# Shaping a minibinder for thiamine-phosphate kinase

The target is thiamine-phosphate kinase from Actinomycetes, possibly a single domain of it: MSIAEDSGPRGRRPATVADLTEEGLLAAFAPLLPRSRRELVGNGDDCAVLTAPDGRYCVSTDVLVQGHHFSIAWSSAQEIGARAAAQNLADIAAMGARPVALVVSLVLPRATPLAWVRDLARGLGRTCEQAGAGVVGGDLSAGESLMIAVAVHGDLEDRPPVLRSGARPGDLLVHIGTLGRSAAGLALLDAGI

The starting binder is a 63-residue miniprotein: MSDESLPDVIIIVDRETGEINAIIPLLLGSIVSRIDYEVDEETGERYLYVDVNGREYRVDLDA

The predicted pose of the binder on its target:
């Protein structure tokens, strides 16, 4: 029996995840990502090796799931990639650490266009580059659902971590933001509850 | 292109010591990648240098 002709992603339409091996997906994704300046051994080995100059590092992780945390109907691949990086980088920054490195794991539906995967990498890569961090490893798998898991590493640079309960009356509030322009402002933190 | 993703972040600092007591991103995508506290040796003025989204801000804490 002849199976109905598969219009073959290679034949007449853009390539998808189904058309590639995991190695092929990695080759499309990884070159769009920055490296970390702390890596001794980077992408393409069993694990990355990073320096930890003061013997400590921050680590955090987060997960984005299609239909729960984002929708491809409402967000571009670049926006989703940028958000995945930004959420993890923000956790490091909130602890007073310098972002250093990310590890990114993807589960991609078989029908996902390869161009979408590249755009995801561009969004993620640009955000990492702005923060001075790199992507040093990860995993890419085909699966039923679109999922992005990110683990992030940060360097405290011999400083104590910043804790959420640290603010005190009399501290200065430095606001970096704008009312229509790029600016930074000061306020004295008042003794309130 | 250039300033489209403007940051929105609050940093709580002890003016006297330079200790950073909190960092509060108000918008997703406000990435603080560096904070330095400095005292000008000649004037005694205290400054905070903050890198956010690839851009450096210099804040005079004695202003």
């Amino acid at each position: 029996m002849s199976i109905a002709e598969d219009s073959g992603p290679r034949g007449r339409r853009p390539a998808t995840v189904a058309d590639l091996t995991e190695e092929g997906l990695l080759a499309a994704f990884a070159p769009l990502l920055p490296r970390s300046r702390r890596e001794l051994v980077g992408n393409g080995d069993d694990c990355a090796v990073l320096t930890a100059p003061d013997g400590r590092y921050c680590v955090s992780t987060d997960v984005l799931v299609q239909g729960h945390h984002f929708s491809i109907a409402w967000s571009s691949a670049q926006e989703i990639g940028a958000r995945a990086a930004a959420q993890n980088l923000a956790d490091i920054a909130a602890m007073g650490a310098r972002p250093v490195a990310l590890v990114v794991s993807l589960v991609l539906p078989r029908a996902t266009p390869l161009a979408w995967v590249r755009d995801l990498a561009r969004g993620l890569g640009r955000t990492c580059e702005q923060a001075g961090a790199g992507v040093v490893g990860g995993d890419l798998s085909a699966g039923e659902s679109l999922m992005i898991a990110v683990a992030v590493h940060g360097d405290l640079e011999d400083r104590p971590p910043v804790l959420r309960s640290g603010a005190r009356p009399g501290d200065l509030l430095v606001h970096i933001g704008t009312l229509g322009r790029s600016a930074a402002g000061l306020a004295l933190l008042d003794a309130g509850i | 292109m250039s300033d489209e993703s403007l940051p929105d972040v609050i940093i709580i600092v002890d003016r006297e010591t330079g200790e950073i007591n909190a960092i509060i991103p108000l918008l997703l995508g406000s990435i603080v990648s560096r904070i330095d506290y400095e005292v000008d040796e000649e004037t005694g003025e205290r400054y905070l240098y903050v890198d956010v989204n690839g851009r450096e801000y210099r804040v005079d804490l004695d202003a």

The target site includes helical surfaces around A82–A94 and R126–A131, the strand D171–G177, and neighboring loops. Residues numbered up to 63 below are the binder's, and all higher numbers are the target's.

Every structure and binding effect described here is computed rather than measured. Each variant is compared with the parent sequence, the best design so far. Initially that is the starting binder, which has no reliably modelled position on the target.

## 1. V13Y

What happens when V13, in the binder's first strand, becomes tyrosine?

Prediction: Computed binding goes down. Neither version docks convincingly, so contacts cannot explain the difference. V13 stays.

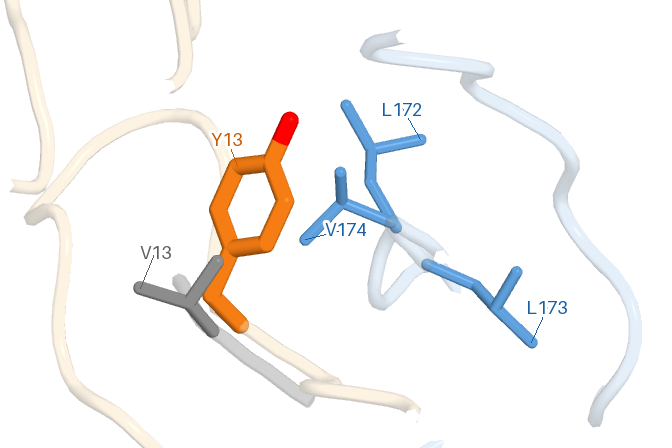
V13Y beside target L172, L173 and V174, with the old side chain gray, the new one orange and target residues blue. Dashes in these pictures mark polar contacts in a single prediction; a bond that most other predictions lack is treated as absent in the text.

## 2. P25I

How does the binder respond to P25I in its second strand?

Prediction: The change is predicted to be beneficial. The binder now settles into a defined position, with I25 against target A90. Proline lacks a backbone NH and fits poorly in strands, so isoleucine may steady the strand while covering a small nonpolar patch. This variant becomes the parent sequence.

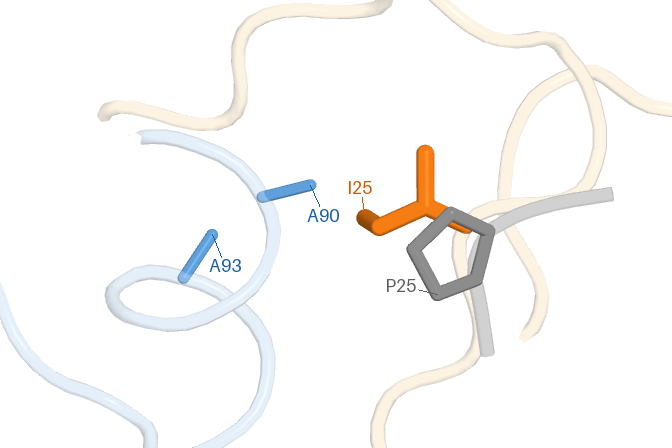
P25I with target A90 and A93.

## 3. V9T, I23V and L48W

What follows from combining V9T, I23V and L48W, in the first, second and fourth strands?

Prediction: Predicted binding is much weaker, and the defined docking is lost. In the parent sequence, V9 forms a backbone hydrogen bond with target I176, I23 rests on A94 and V162, and L48 meets V174. Shortening I23 or crowding position 48 could spoil the fit, but their effects cannot be separated. None of the changes is kept.

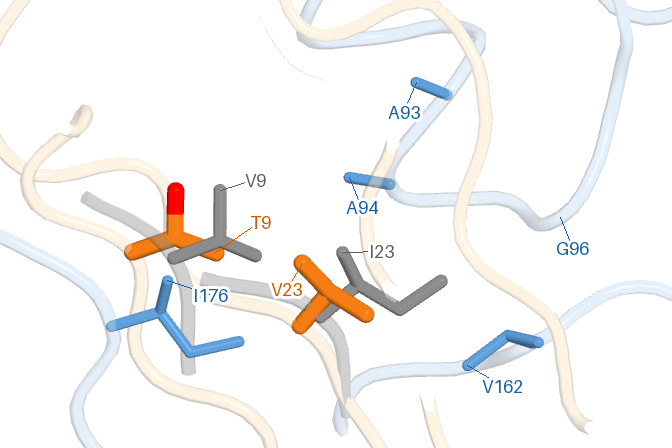
I23V and V9T with target A93, A94, G96, V162 and I176.

## 4. I11S, E56N and R58T

How does I11S in the first strand fare alongside E56N and R58T in the fifth?

Prediction: The set is expected to hurt badly, and the binder loses its clear placement. I11 pairs its backbone with target V174, while E56 and R58 make no lasting target contact. Serine favors strands less than isoleucine and may loosen that pairing, though the other changes could disturb the binder's fold. The parent sequence stands.

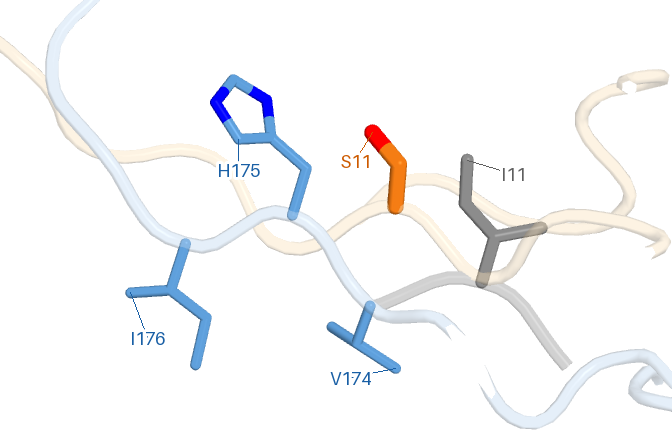
I11S beside target V174, H175 and I176.

## 5. L61A

What does trimming the loop residue L61 to alanine do?

Prediction: The change is predicted to be neutral. L61 lies against target L172, which alanine only grazes. Elsewhere, binder D8 trades its contacts with I176 and G177 for a hydrogen bond to H175, and I12 reaches L189. Either these shifts compensate or the leucine contributes little. L61 is retained.

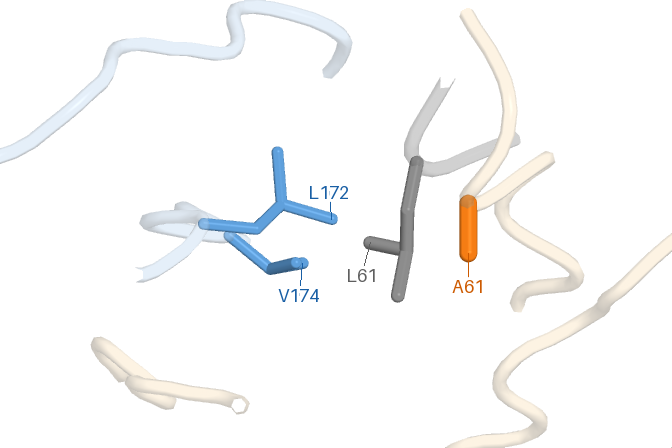
L61A near target L172 and V174.

## 6. I23E and R58L

What comes of pairing I23E in the second strand with R58L in the fifth?

Prediction: Computed binding drops sharply, leaving no dependable model of the complex. Glutamate puts a charge where I23 touches the nonpolar target residues A94 and V162, a plausible cost. R58 has no regular target contact, but both variants replacing it fare poorly, so it may matter too. Neither change carries forward.

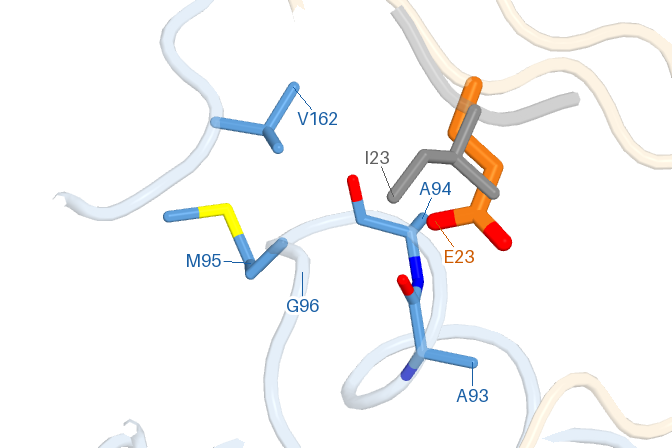
I23E with target A93, A94, M95, G96 and V162.

## 7. V13T and L28M

What is the effect of V13T in the first strand plus L28M in a loop?

Prediction: Predicted binding is about the same. T13 keeps valine's backbone hydrogen bond with target L172, perhaps because threonine, unlike the tyrosine tried earlier, shares valine's compact, branched shape. L28 brushes R83 and Q87, and M28 sits just as lightly on A86, Q87 and A90. Binder D36 gains a salt bridge to R98 but also approaches the like-charged E157. The parent sequence is unchanged.

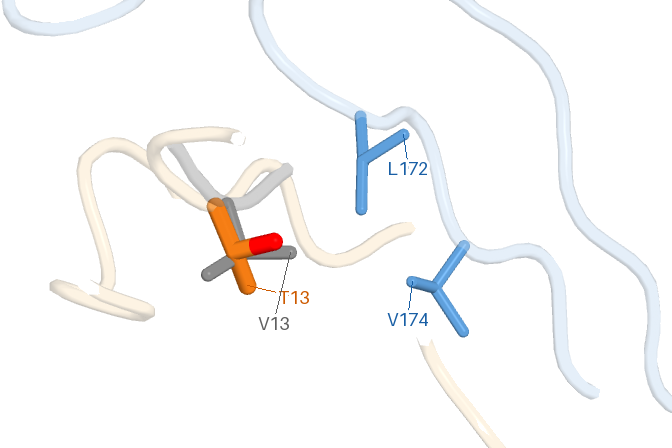
V13T beside target L172 and V174.

## 8. V9A, I10V and E56R

What if the first strand takes V9A and I10V while the fifth takes E56R?

Prediction: The combination is expected to make little difference. A9 preserves the backbone bond to target I176, V10 touches L173 as I10 does, and position 56 still has no consistent partner. Backbone pairing needs no particular side chain, which may explain the tolerance at position 9. The variant is set aside.

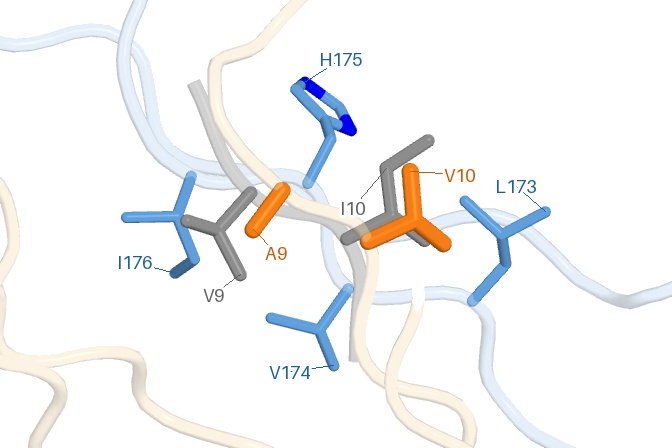
V9A and I10V along target L173, V174, H175 and I176.

## 9. D8E and G54R

Where do D8E in the first strand and G54R in a loop take the design?

Prediction: Predicted binding is stronger. D8 bonds to the backbone of target I176 and touches G177, whereas the longer E8 hydrogen-bonds to H175. R54 reaches Q130, where glycine has no stable contact, and binder I23 additionally meets A93. Either longer side chain could account for the gain. Both enter the parent sequence.

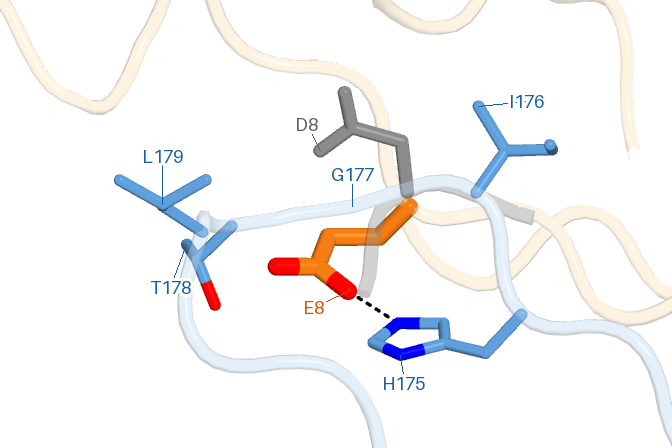
D8E with target H175, I176, G177, T178 and L179.

## 10. I11V, N21Y and N53H

How do the strand changes I11V and N21Y perform with the loop change N53H?

Prediction: Together they are predicted to be strongly deleterious, and the docking becomes uncertain. In the parent sequence, I11 pairs with target V174, N21 touches G166 and hydrogen-bonds to D171, and N53 skims Q130. Losing asparagine's compact polar fit is one possible cause, but no single change is isolated. All three are dropped.

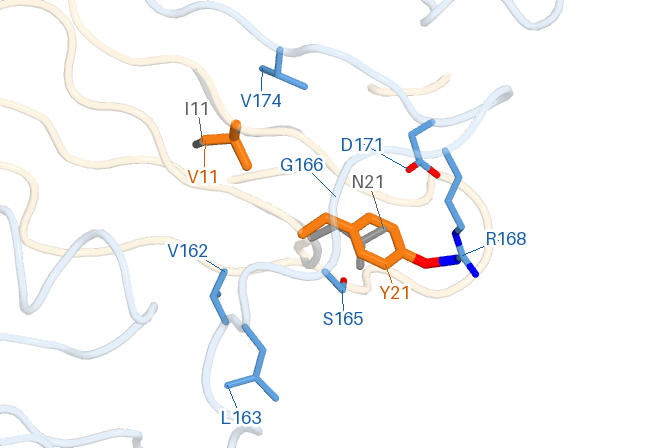
N21Y and I11V with nearby target residues including G166, R168, D171 and V174.

## 11. L6R and A22Q

What results from L6R in the N-terminal loop and A22Q in the second strand?

Prediction: Computed binding goes up. R6 contacts target T178 just as leucine does. A22 scarcely reaches V162, whereas Q22 lies against A167 and hydrogen-bonds to the backbone of R164. An amide long enough to reach that loop is a reasonable explanation, although R6 may contribute. This pair joins the parent sequence.

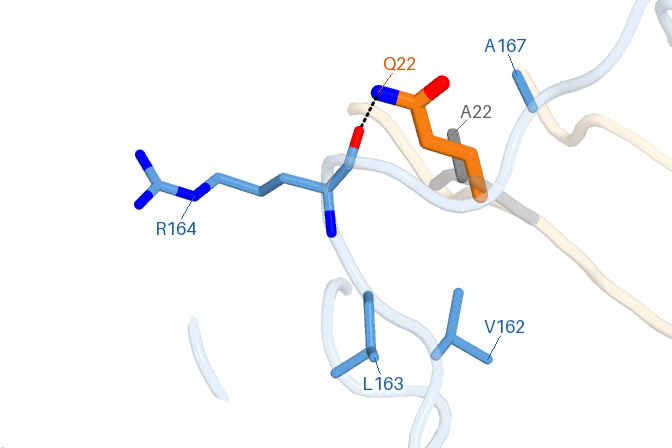
A22Q with target V162, L163, R164 and A167.

## 12. P7K, N21Y and Y57W

How does N21Y behave when accompanied by P7K in the N-terminal loop and Y57W in the fifth strand?

Prediction: Predicted binding is far weaker. Some contacts are new: K7 forms a backbone bond with target T178, which proline only touches, and W57 extends tyrosine's contact with I176 to A183 and A184. However, Y21 hydrogen-bonds to R168 instead of D171, Q22 loses R164 and A167, and I23 leaves V162. The large ring may displace the second strand, consistent with the poor result of both N21Y variants. The parent sequence stays.

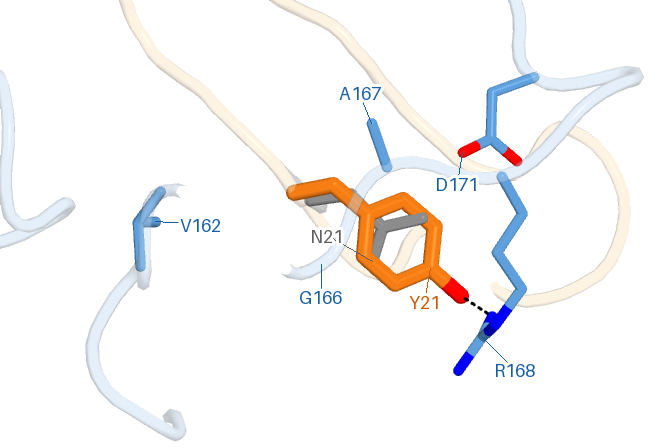
N21Y with target V162, G166, A167, R168 and D171.

## 13. N21S, L28F and I31V

What does N21S do together with the loop changes L28F and I31V?

Prediction: These changes are expected to hurt. S21 keeps the hydrogen bond to target D171 but loses G166, and Q22 again loses R164 and A167. F28 shifts from A86 toward A90, while V31 holds Q130 and A131 but gives up A86 and T127. Thinner packing may be responsible, with the share of each change unknown. None is adopted.

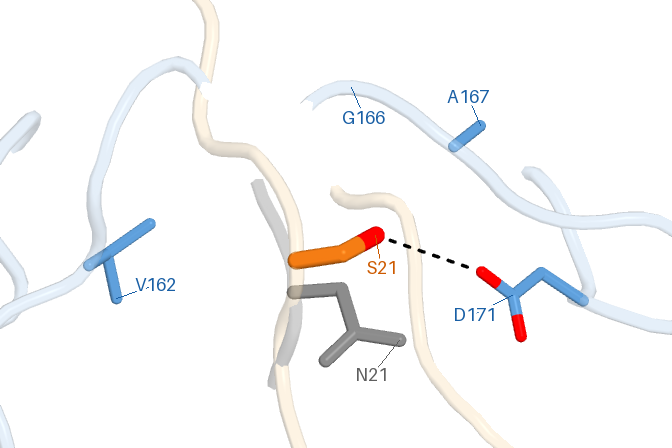
N21S with target V162, G166, A167 and D171.

## 14. S2F, P7V and S33T

How does the design respond to S2F and P7V near the N-terminus, plus S33T in the third strand?

Prediction: The combination is predicted to be beneficial. S2 has no settled contact, but F2 lies across target A82, R83 and A86, and M1 now engages Q78, E79 and A82. Replacing proline's contact with T178, V7 bonds to that residue's backbone and touches I176 and G177. T33 keeps serine's contacts with R98 and A131.

Anchoring the N-terminus plausibly outweighs the contacts lost by binder I31 and V32. The T178 bond alone is no guarantee, since the K7 variant also has it. All three changes pass into the parent sequence.

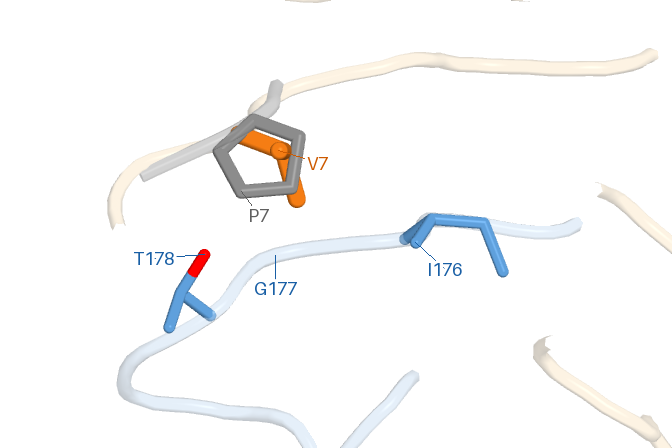
P7V beside target I176, G177 and T178.

## 15. V9F, D14N and L61F

What happens with V9F in the first strand and D14N and L61F in loops?

Prediction: Computed binding falls. N14 removes a like-charge pairing with target D171, F61 keeps leucine's contact with L172, and F9 adds packing to its backbone bond with I176. Yet binder V7 and Y57 both lose I176, and I35 loses its hydrogen bond to R159. The ring at position 9 may crowd out its neighbors, though it is not tested alone. The parent sequence is retained.

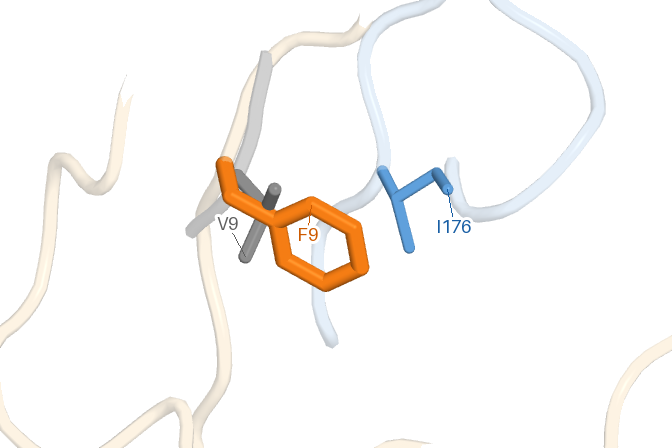
V9F beside target I176.

## 16. L48Y

What is the effect of L48Y alone, in the fourth strand?

Prediction: The change is predicted to be highly deleterious. L48 sits against target V174, whereas tyrosine loses that contact and only grazes I176. Binder M1, V7 and L28 also lose contacts, despite some gains elsewhere. A large aromatic group probably fits poorly here, in line with the earlier L48W variant. L48 stays.

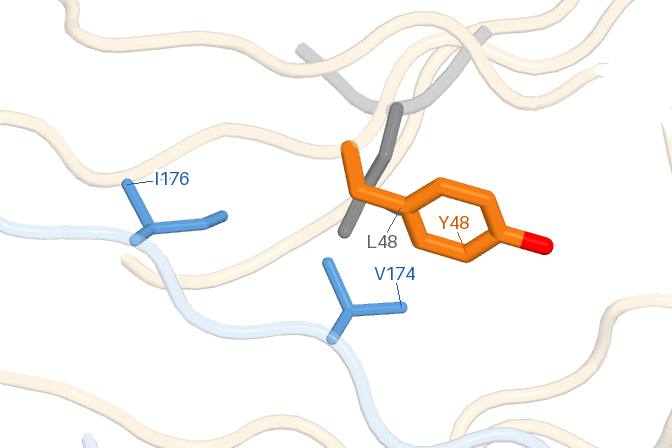
L48Y with target V174 and I176.

## What the predictions favor

The best design is variant 14, carrying S2F, L6R, P7V, D8E, A22Q, P25I, S33T and G54R. Its predicted binding is far stronger than the starting binder's, and its interface is modelled with confidence.

Its sequence is: MFDESRVEVIIIVDRETGEINQIIILLLGSIVTRIDYEVDEETGERYLYVDVNRREYRVDLDA

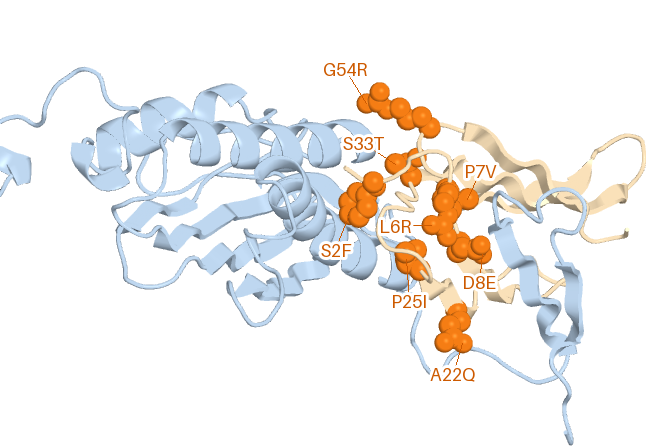
The final complex, with the target pale blue, the binder pale orange and side chains that differ from the start as orange spheres.

The predictions favor a binder strand running along the target's own: V7, V9, I11 and V13 form backbone bonds with target T178, I176, V174 and L172. Compact side chains suit this stretch, with some latitude at positions 9, 10 and 13. Binder I12, L48, Y57 and V59 add packing along that strand.

On the helical surface, the models favor nonpolar cover: F2 over target A82 and A86, I25 on A90, and I23 between A94 and the loop residue V162. Around the edges they favor polar groups of suitable reach, with E8 at H175, N21 at D171, Q22 beside A167 and R54 at E129 and Q130. Binder E4 and D36 form salt bridges with R126 and R159.

The clearest things to avoid are proline at position 25 and tyrosine at 13 or 48, each compared through a single change. Combined variants also caution against large rings at positions 9 and 21, tryptophan at 48, and replacing I11, I23, N21 or R58.